# Interface mutations in a minibinder against an Aeromicrobium GGDEF domain-containing protein

The target is a GGDEF domain-containing protein from Aeromicrobium.

Target sequence: MSDQGTHVERLRDAARGGRSDAQGVAHEVGASAAQTGVPLHEVLDHVERAYRPDAPDFEVARAAALAWADASLVGLADISCDDPLTSLATVPYLRSRLAEIYRGAGSRGRRAADSHALVVVELPRAAHGNDIEQALRALDVAEVLRTVFVGDETVAQLSVRRFAALAARERADDLALDLLGVLLDRAFGAGAQPRLWVERLPASVDGVAQVLAGLGE

Starting binder: SLSPEERAQRERDVEALAQVVRKHKREEGSDDATLIRNARFLASFFPGGDPEAEEEIVEEVLRRVR

Predicted starting complex, target first:
């Protein structure tokens, strides 16, 4: 980091421009610090030094701290691979697996949709489900999906009631979906009527985030 | 050599596969070659690492749907 990029000097200059300017720079400093592993107490020390000999503006310190926390949570989510209770993959891990598949397909001049498919399971919304009942349902869906999709196939939870398996295209056919339906009926009872479909993968990796966000509703 | 629990699970799995093959037979009018192909495809979802066990599953499914 160059001497010209010191956070204290940037904060000091922005403080002269007023609270709004200082809040903007504090946001940038907090987020950058989280990305480079700088602890929160050092960020707050930088804000204090920028205002010395005056007391630091609380709203500016708050902006830096919140940006640091938000960026740290994003980095933590990127590292998480599996839910420790269900062993289902997280959405960030599924996105990483998809990025690998798109890179592999592109290097061979092929489309990801020709080799892989995303099989989606949606449970009906429970009228009075609590956190324990939701976790038990997730465990049951995980068991069914792992019965059908073994090996290196990624099985993930997308939302409280939507789950996905990233499967080889040839294993994601109507017989497999019918088998999933029978197994889910056995696990939840015939009245549950889970919805099953194959979500077509987008043509490019750029579409993946939107598809996963839409499935997570 | 299967435990009672393993035998019960095998029975549930075979019946699930048979339900799927029966459904497709009813809806598509499947001939015997198609029944065999479908049973083999579905049995491949239950790898135990034992080809003899897989063949037994296929045979039992076909017995229930023919």
């Amino acid at each position: 980091m160059s001497d010209q990029g010191t956070h204290v000097e940037r904060l000091r200059d922005a403080a002269r421009g007023g609270r709004s300017d200082a809040q903007g720079v504090a946001h940038e400093v907090g987020a950058s610090a989280a990305q480079t592993g700088v602890p929160l107490h050092e960020v707050l020390d930088h804000v204090e030094r920028a205002y010395r000999p005056d007391a630091p503006d609380f709203e500016v310190a708050r902006a830096a701290a919140l940006a640091w926390a938000d960026a740290s949570l994003v980095g933590l989510a990127d590292i998480s691979c599996d839910d420790p209770l269900t062993s289902l993959a997280t959405v960030p891990y599924l996105r990483s697996r998809l990025a690998e598949i798109y890179r592999g397909a592109g290097s061979r001049g092929r489309r990801a949709a020709d080799s892989h498919a995303l099989v989606v399971v949606e449970l009906p919304r429970a009228a009075h489900g609590n956190d324990i009942e939701q976790a038990l349902r997730a465990l049951d869906v995980a068991e069914v999906l792992r019965t059908v999709f073994v090996g290196d196939e990624t099985v993930a939870q997308l939302s409280v009631r939507r789950f996905a398996a990233l499967a080889a295209r040839e294993r994601a056919d109507d017989l497999a979906l019918d088998l999933l339906g029978v197994l889910l009926d056995r696990a939840f009872g015939a009245g549950a009527q889970p919805r099953l479909w194959v979500e077509r993968l987008p043509a490019s990796v750029d579409g993946v985030a939107q598809v996963l966000a839409g499935l997570g509703e | 050599s299967l435990s009672p629990e393993e035998r019960a699970q095998r029975e549930r799995d075979v019946e699930a596969l048979a339900q799927v093959v029966r459904k497709h037979k009813r809806e598509e009018g499947s001939d015997d070659a198609t029944l065999i192909r479908n049973a083999r495809f579905l049995a491949s979802f239950f790898p135990g690492g034992d080809p003899e066990a897989e063949e037994e599953i296929v045979e039992e499914v076909l017995r229930r749907v023919r």

All structures and binding outcomes described here are computer predictions, and none is measured.

## Binder positions facing target Leu175, Leu179 and Arg186

With tyrosine in place of Asn38, binding is expected to decrease sharply relative to the starting binder, which serves as the template (the best design so far). Asn38, in binder helix 2, rests against target Leu175, whereas the mutant cannot be placed reliably on the target. The rigid ring may be hard to accommodate there.

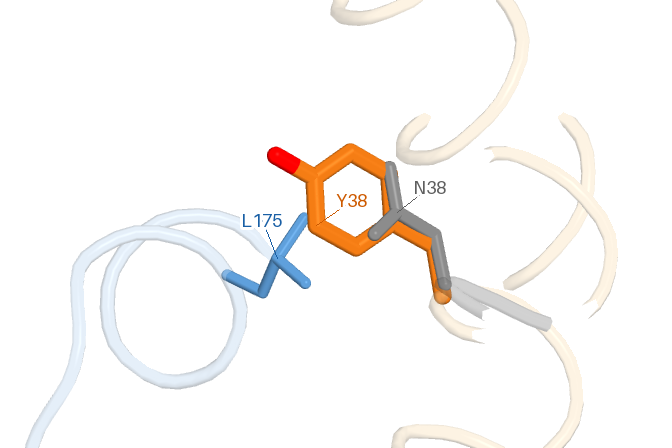
Tyrosine (orange) in place of Asn38 (gray), overlaid on the template pose, with target Leu175 (blue). Throughout, dashed lines are the polar contacts of just the one model drawn; a bond that most other predictions lack is treated as absent in the text.

The mutant with threonine in place of Arg12 is predicted to bind about as strongly as the template, which is retained. Both helix 1 residues make a backbone hydrogen bond with target Arg186. Threonine removes a positive charge near that arginine and adds packing against it, with no evident net benefit.

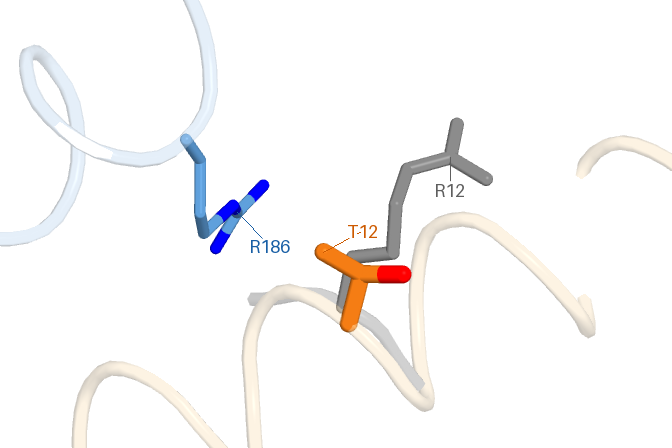
Threonine in place of Arg12, beside target Arg186.

Predicted binding with tryptophan in place of Phe45 is severely impaired. In helix 2, Phe45 lies against target Val148, Arg171, Ala176 and Leu179, but the mutant has no dependable bound arrangement. This largely nonpolar site probably fits a phenyl ring better than the larger indole.

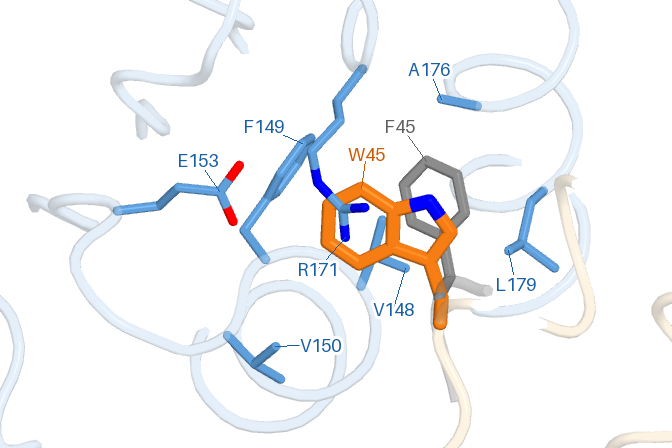
Tryptophan in place of Phe45, overlaid on the template pose, with target residues including Val148, Arg171, Ala176 and Leu179.

## Around the target helix from Leu175 to Arg186

When the binder carries methionine in place of His24, computed affinity falls steeply. His24, in helix 1, touches target Leu175 and hydrogen-bonds to target Asp178. The mutant's placement is uncertain, plausibly because methionine offers packing but cannot donate that hydrogen bond.

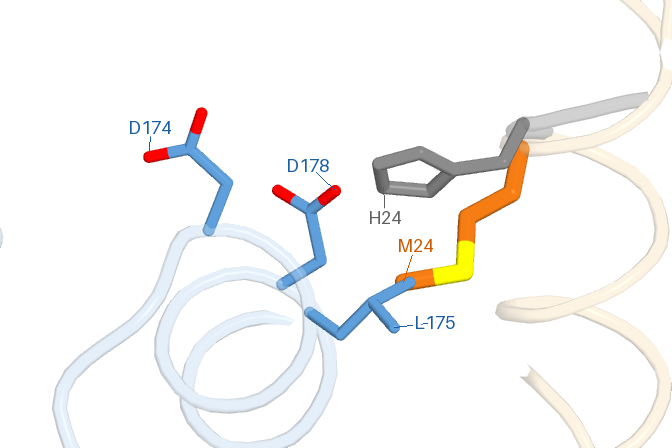
Methionine in place of His24, overlaid on the template pose, with target Asp174, Leu175 and Asp178.

Once tryptophan is introduced in place of Ala16, binding is expected to decrease greatly. The helix 1 alanine only grazes target Leu179, Val182, Leu183 and Arg186, and no convincing complex emerges with tryptophan. Light contact need not mean spare room, as a small residue may be what lets the helices approach.

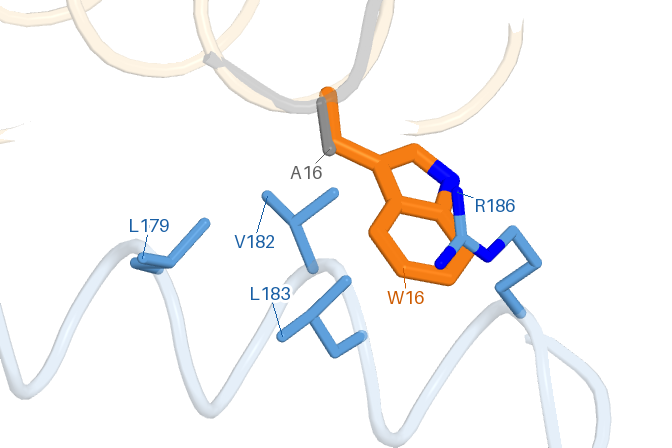
Tryptophan in place of Ala16, overlaid on the template pose, with target Leu179, Val182, Leu183 and Arg186.

The mutant with phenylalanine in place of Gln19 is modelled as neither clearly stronger nor weaker, and is not kept. Either side chain reaches from helix 1 to target Val182, but in the mutant binder Asp13 loses its salt bridge to target Arg186. That loss may offset any benefit of a more hydrophobic contact.

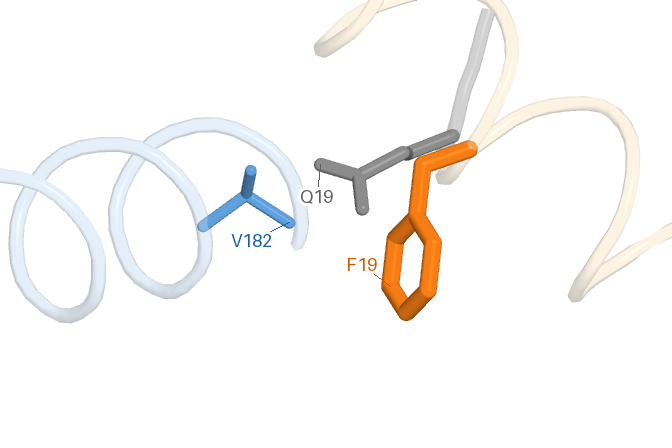
Phenylalanine in place of Gln19, beside target Val182.

Modelled binding with leucine in place of Asn38 is greatly impaired. The asparagine's contact with target Leu175 gives way to an ill-defined complex. Leucine would seem to suit a nonpolar neighbour, so the contacts do not explain this result.

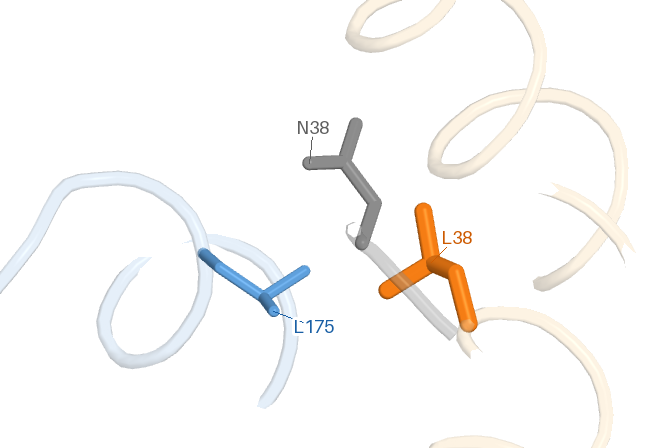
Leucine in place of Asn38, beside target Leu175.

With glutamine in place of Leu42, predicted affinity drops far below that of the template. Leu42 joins helix 2 to target Leu175 and Leu179, and the mutant finds no reliable position. Burying a polar amide among these leucines is probably costly.

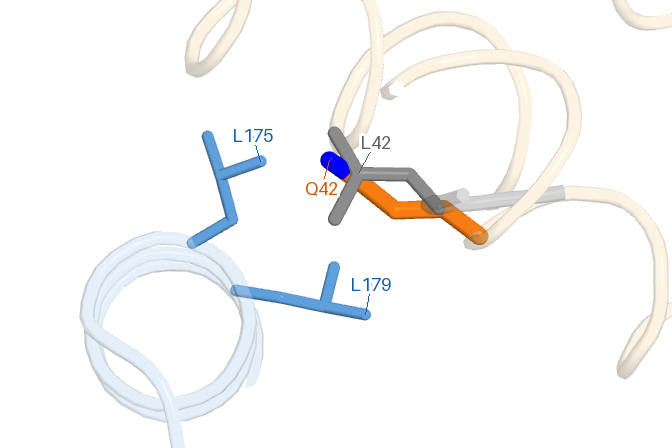
Glutamine in place of Leu42, overlaid on the template pose, with target Leu175 and Leu179.

Glutamate in place of Ala16 is expected to decrease binding. Alanine's marginal contacts give way to an uncertain placement. Although target Arg186 offers an opposite charge nearby, target Leu179, Val182 and Leu183 probably make a poor setting for a carboxylate. Like tryptophan, glutamate may also simply be too large.

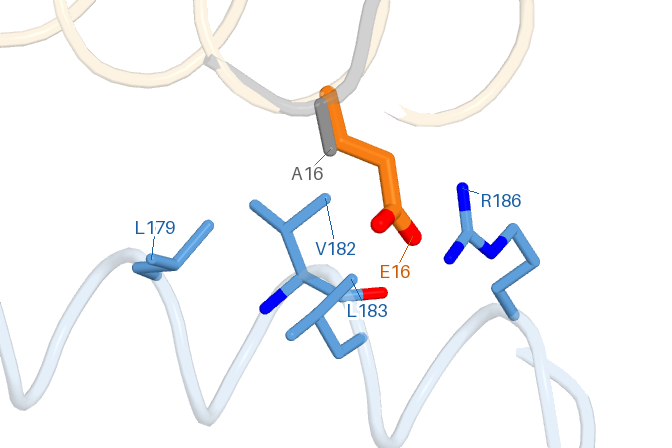
Glutamate in place of Ala16, overlaid on the template pose, with target Leu179, Val182, Leu183 and Arg186.

The mutant with glutamine in place of Val20 is predicted to be a much weaker binder. Val20, in helix 1, nestles against target Asp178 and Leu179, while the mutant lacks a well-defined binding mode. The site appears to prefer a compact nonpolar group to a longer polar one.

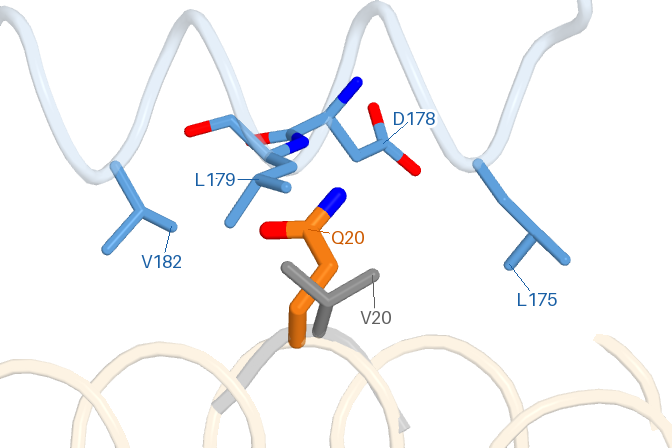
Glutamine in place of Val20, overlaid on the template pose, with target Leu175, Asp178, Leu179 and Val182.

Computed binding with lysine in place of Leu17 is strongly impaired. Leu17, also in helix 1, meets target Leu179, and no trustworthy complex forms with lysine. A charge here may disturb that hydrophobic contact or the binder's own packing. The starting binder remains the template.

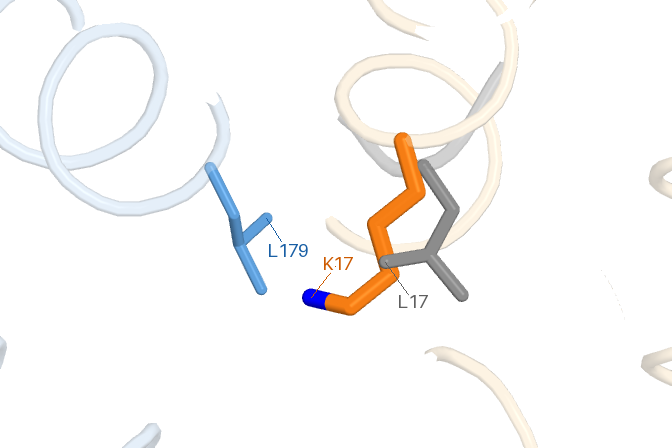
Lysine in place of Leu17, overlaid on the template pose, with target Leu179.

## Binder helix 2 and the preceding loop

When methionine is put in place of Phe41, predicted affinity rises, and this mutant becomes the template. In helix 2, Phe41 contacts target Asp173 and Leu175, whereas methionine keeps only the leucine. Binder Asp13 gains packing against target Arg186, as does binder Ala16 against target Val182, and binder Phe45 exchanges target Arg171 for Thr147. The flexible side chain may let both helices settle more favorably.

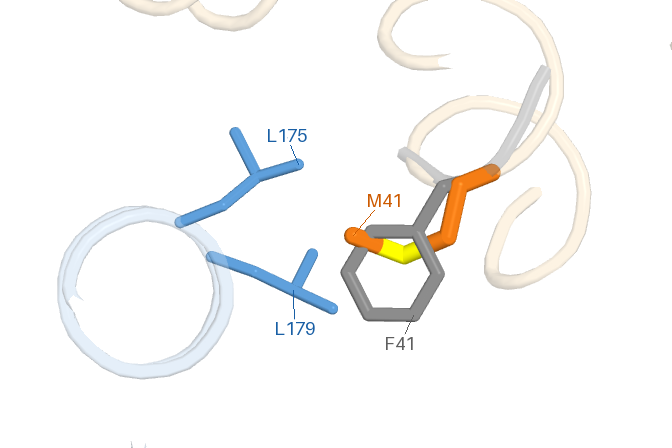
Methionine in place of Phe41, with the earlier binder overlaid on the new pose, near target Leu175 and Leu179.

With tyrosine in place of Glu28, binding is expected to decrease sharply relative to the Met41 template. This loop glutamate has no consistent contact with the target, yet the mutant cannot be positioned with confidence. The contacts offer no explanation.

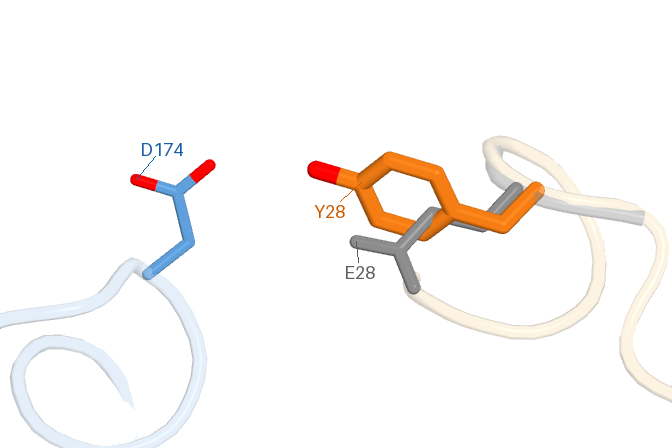
Tyrosine in place of Glu28, overlaid on the template pose, with target Asp174.

The mutant with alanine in place of Pro47 is predicted to be the stronger binder, and Ala47 joins Met41 in the template. Neither proline nor alanine steadily touches the target, but the adjacent binder Phe46 picks up a contact with target Leu179, also seen in the starting complex. Proline constrains the backbone and lacks an amide hydrogen, so replacing it may help helix 2 present Phe46.

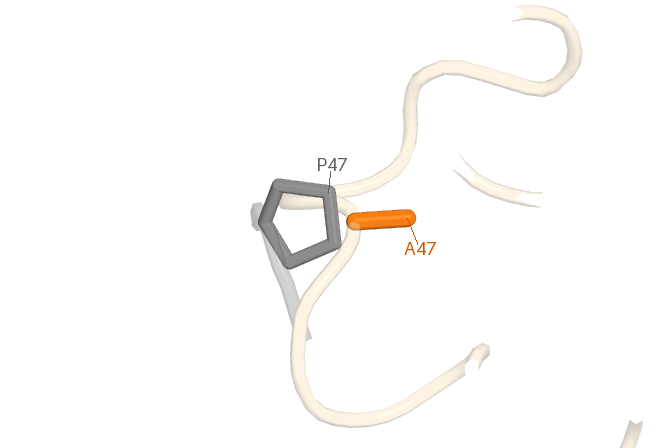
Alanine in place of Pro47, with no target residue near enough to show.

Predicted binding with arginine in place of Asn38 is improved, and the mutation is carried forward. Arginine keeps the contact with target Leu175 while adding a salt bridge to target Asp173 and a hydrogen bond to the backbone of target Arg171. Its long chain and charged tip can combine these roles, which may distinguish it from tyrosine and leucine, although those mutants come from a different template.

The binder also shifts. Its Val20 gains contact with target Leu179 and its Leu35 with target Leu175, while its Met41 moves from target Leu175 to Val150. Binder Leu42 leaves target Leu175, and binder Phe45 leaves target Leu179. The gain may therefore reflect this repacking as well as the new polar bonds.

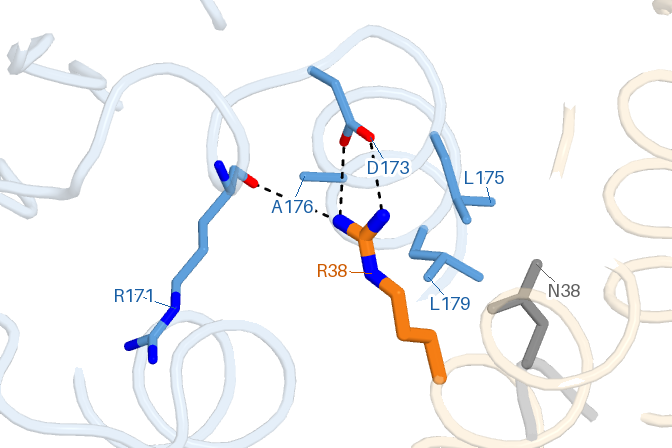
Arginine in place of Asn38, with the earlier binder overlaid on the new pose, near target residues including Arg171, Asp173 and Leu175.

When the binder carries tryptophan in place of Met41, computed affinity roughly holds, and the template keeps methionine. Whereas methionine touches target Val150, tryptophan lies against target Leu175, Ala176 and Leu179, and the binder moves again. Its Leu42 regains target Leu175, and its Phe45 and Phe46 regain target Leu179. In exchange, binder Val20 loses target Leu179, binder Leu35 loses target Leu175, and binder Arg38 loses its salt bridge to target Asp173. The gains and losses appear to cancel.

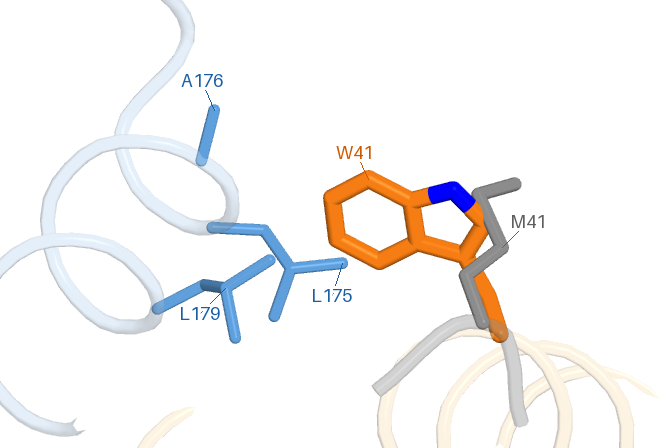
Tryptophan in place of Met41, with the earlier binder overlaid on the new pose, near target Leu175, Ala176 and Leu179.

On the template that now includes Ala47 and Arg38, tyrosine in place of Glu28 is expected to decrease binding, and is not kept. Here tyrosine hydrogen-bonds to target Asp174, whereas glutamate has no lasting partner on the target. The new bond does not account for the decline. Glutamate may instead support the binder's loop, an inference that fits both templates.

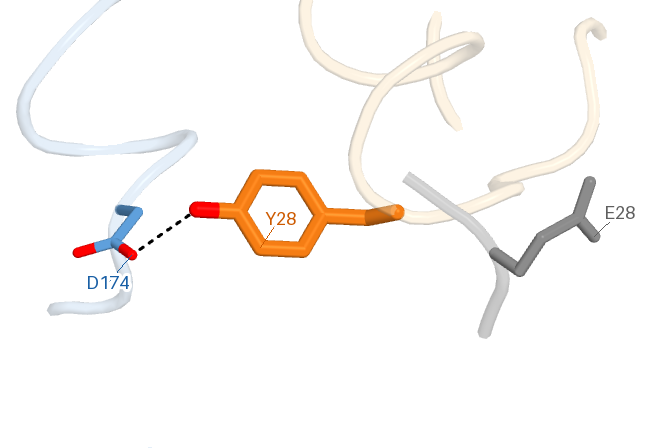
Tyrosine in place of Glu28, beside target Asp174.

## The interface as a whole

The best design overall combines Arg38, Met41 and Ala47. It is predicted to bind far better than the starting binder, and its interface is modelled with confidence.

Final binder: SLSPEERAQRERDVEALAQVVRKHKREEGSDDATLIRRARMLASFFAGGDPEAEEEIVEEVLRRVR

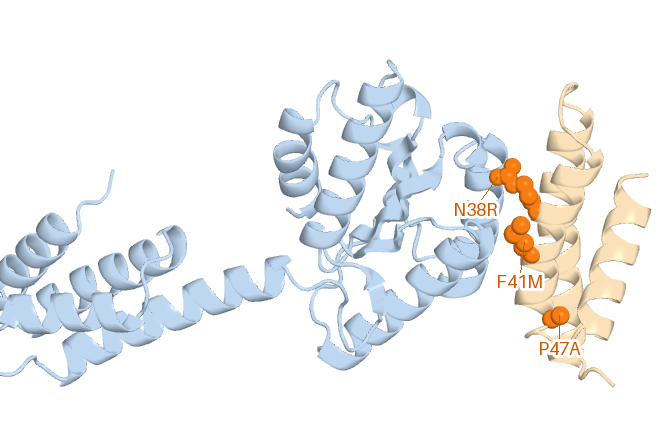
The final complex, with the target in pale blue, the binder in pale orange and the side chains that differ from the start as orange spheres.

The predictions favor a binder that covers target Leu175, Leu179, Val182 and Leu183 with nonpolar side chains of suitable size. Helix 1 supplies a small Ala16 and a compact Val20. Helix 2 supplies Leu35, Leu42, Phe45 and Phe46, with both rings meeting target Leu183 in the final complex. At binder position 41, methionine is preferred to phenylalanine, and tryptophan does about as well as methionine in a different pose. At position 47, alanine is preferred to proline.

Around this patch, the predictions favor polar partners for the target's charges. Binder Asp13 pairs with target Arg186, binder Lys23 and His24 with target Asp178, and binder Arg38 with target Asp173. On the templates examined, they disfavor tryptophan or glutamate at binder position 16, a larger ring at 45, polar or charged replacements at 17, 20 and 42, loss of the hydrogen-bond donor at 24, leucine or tyrosine at 38, and tyrosine at loop position 28.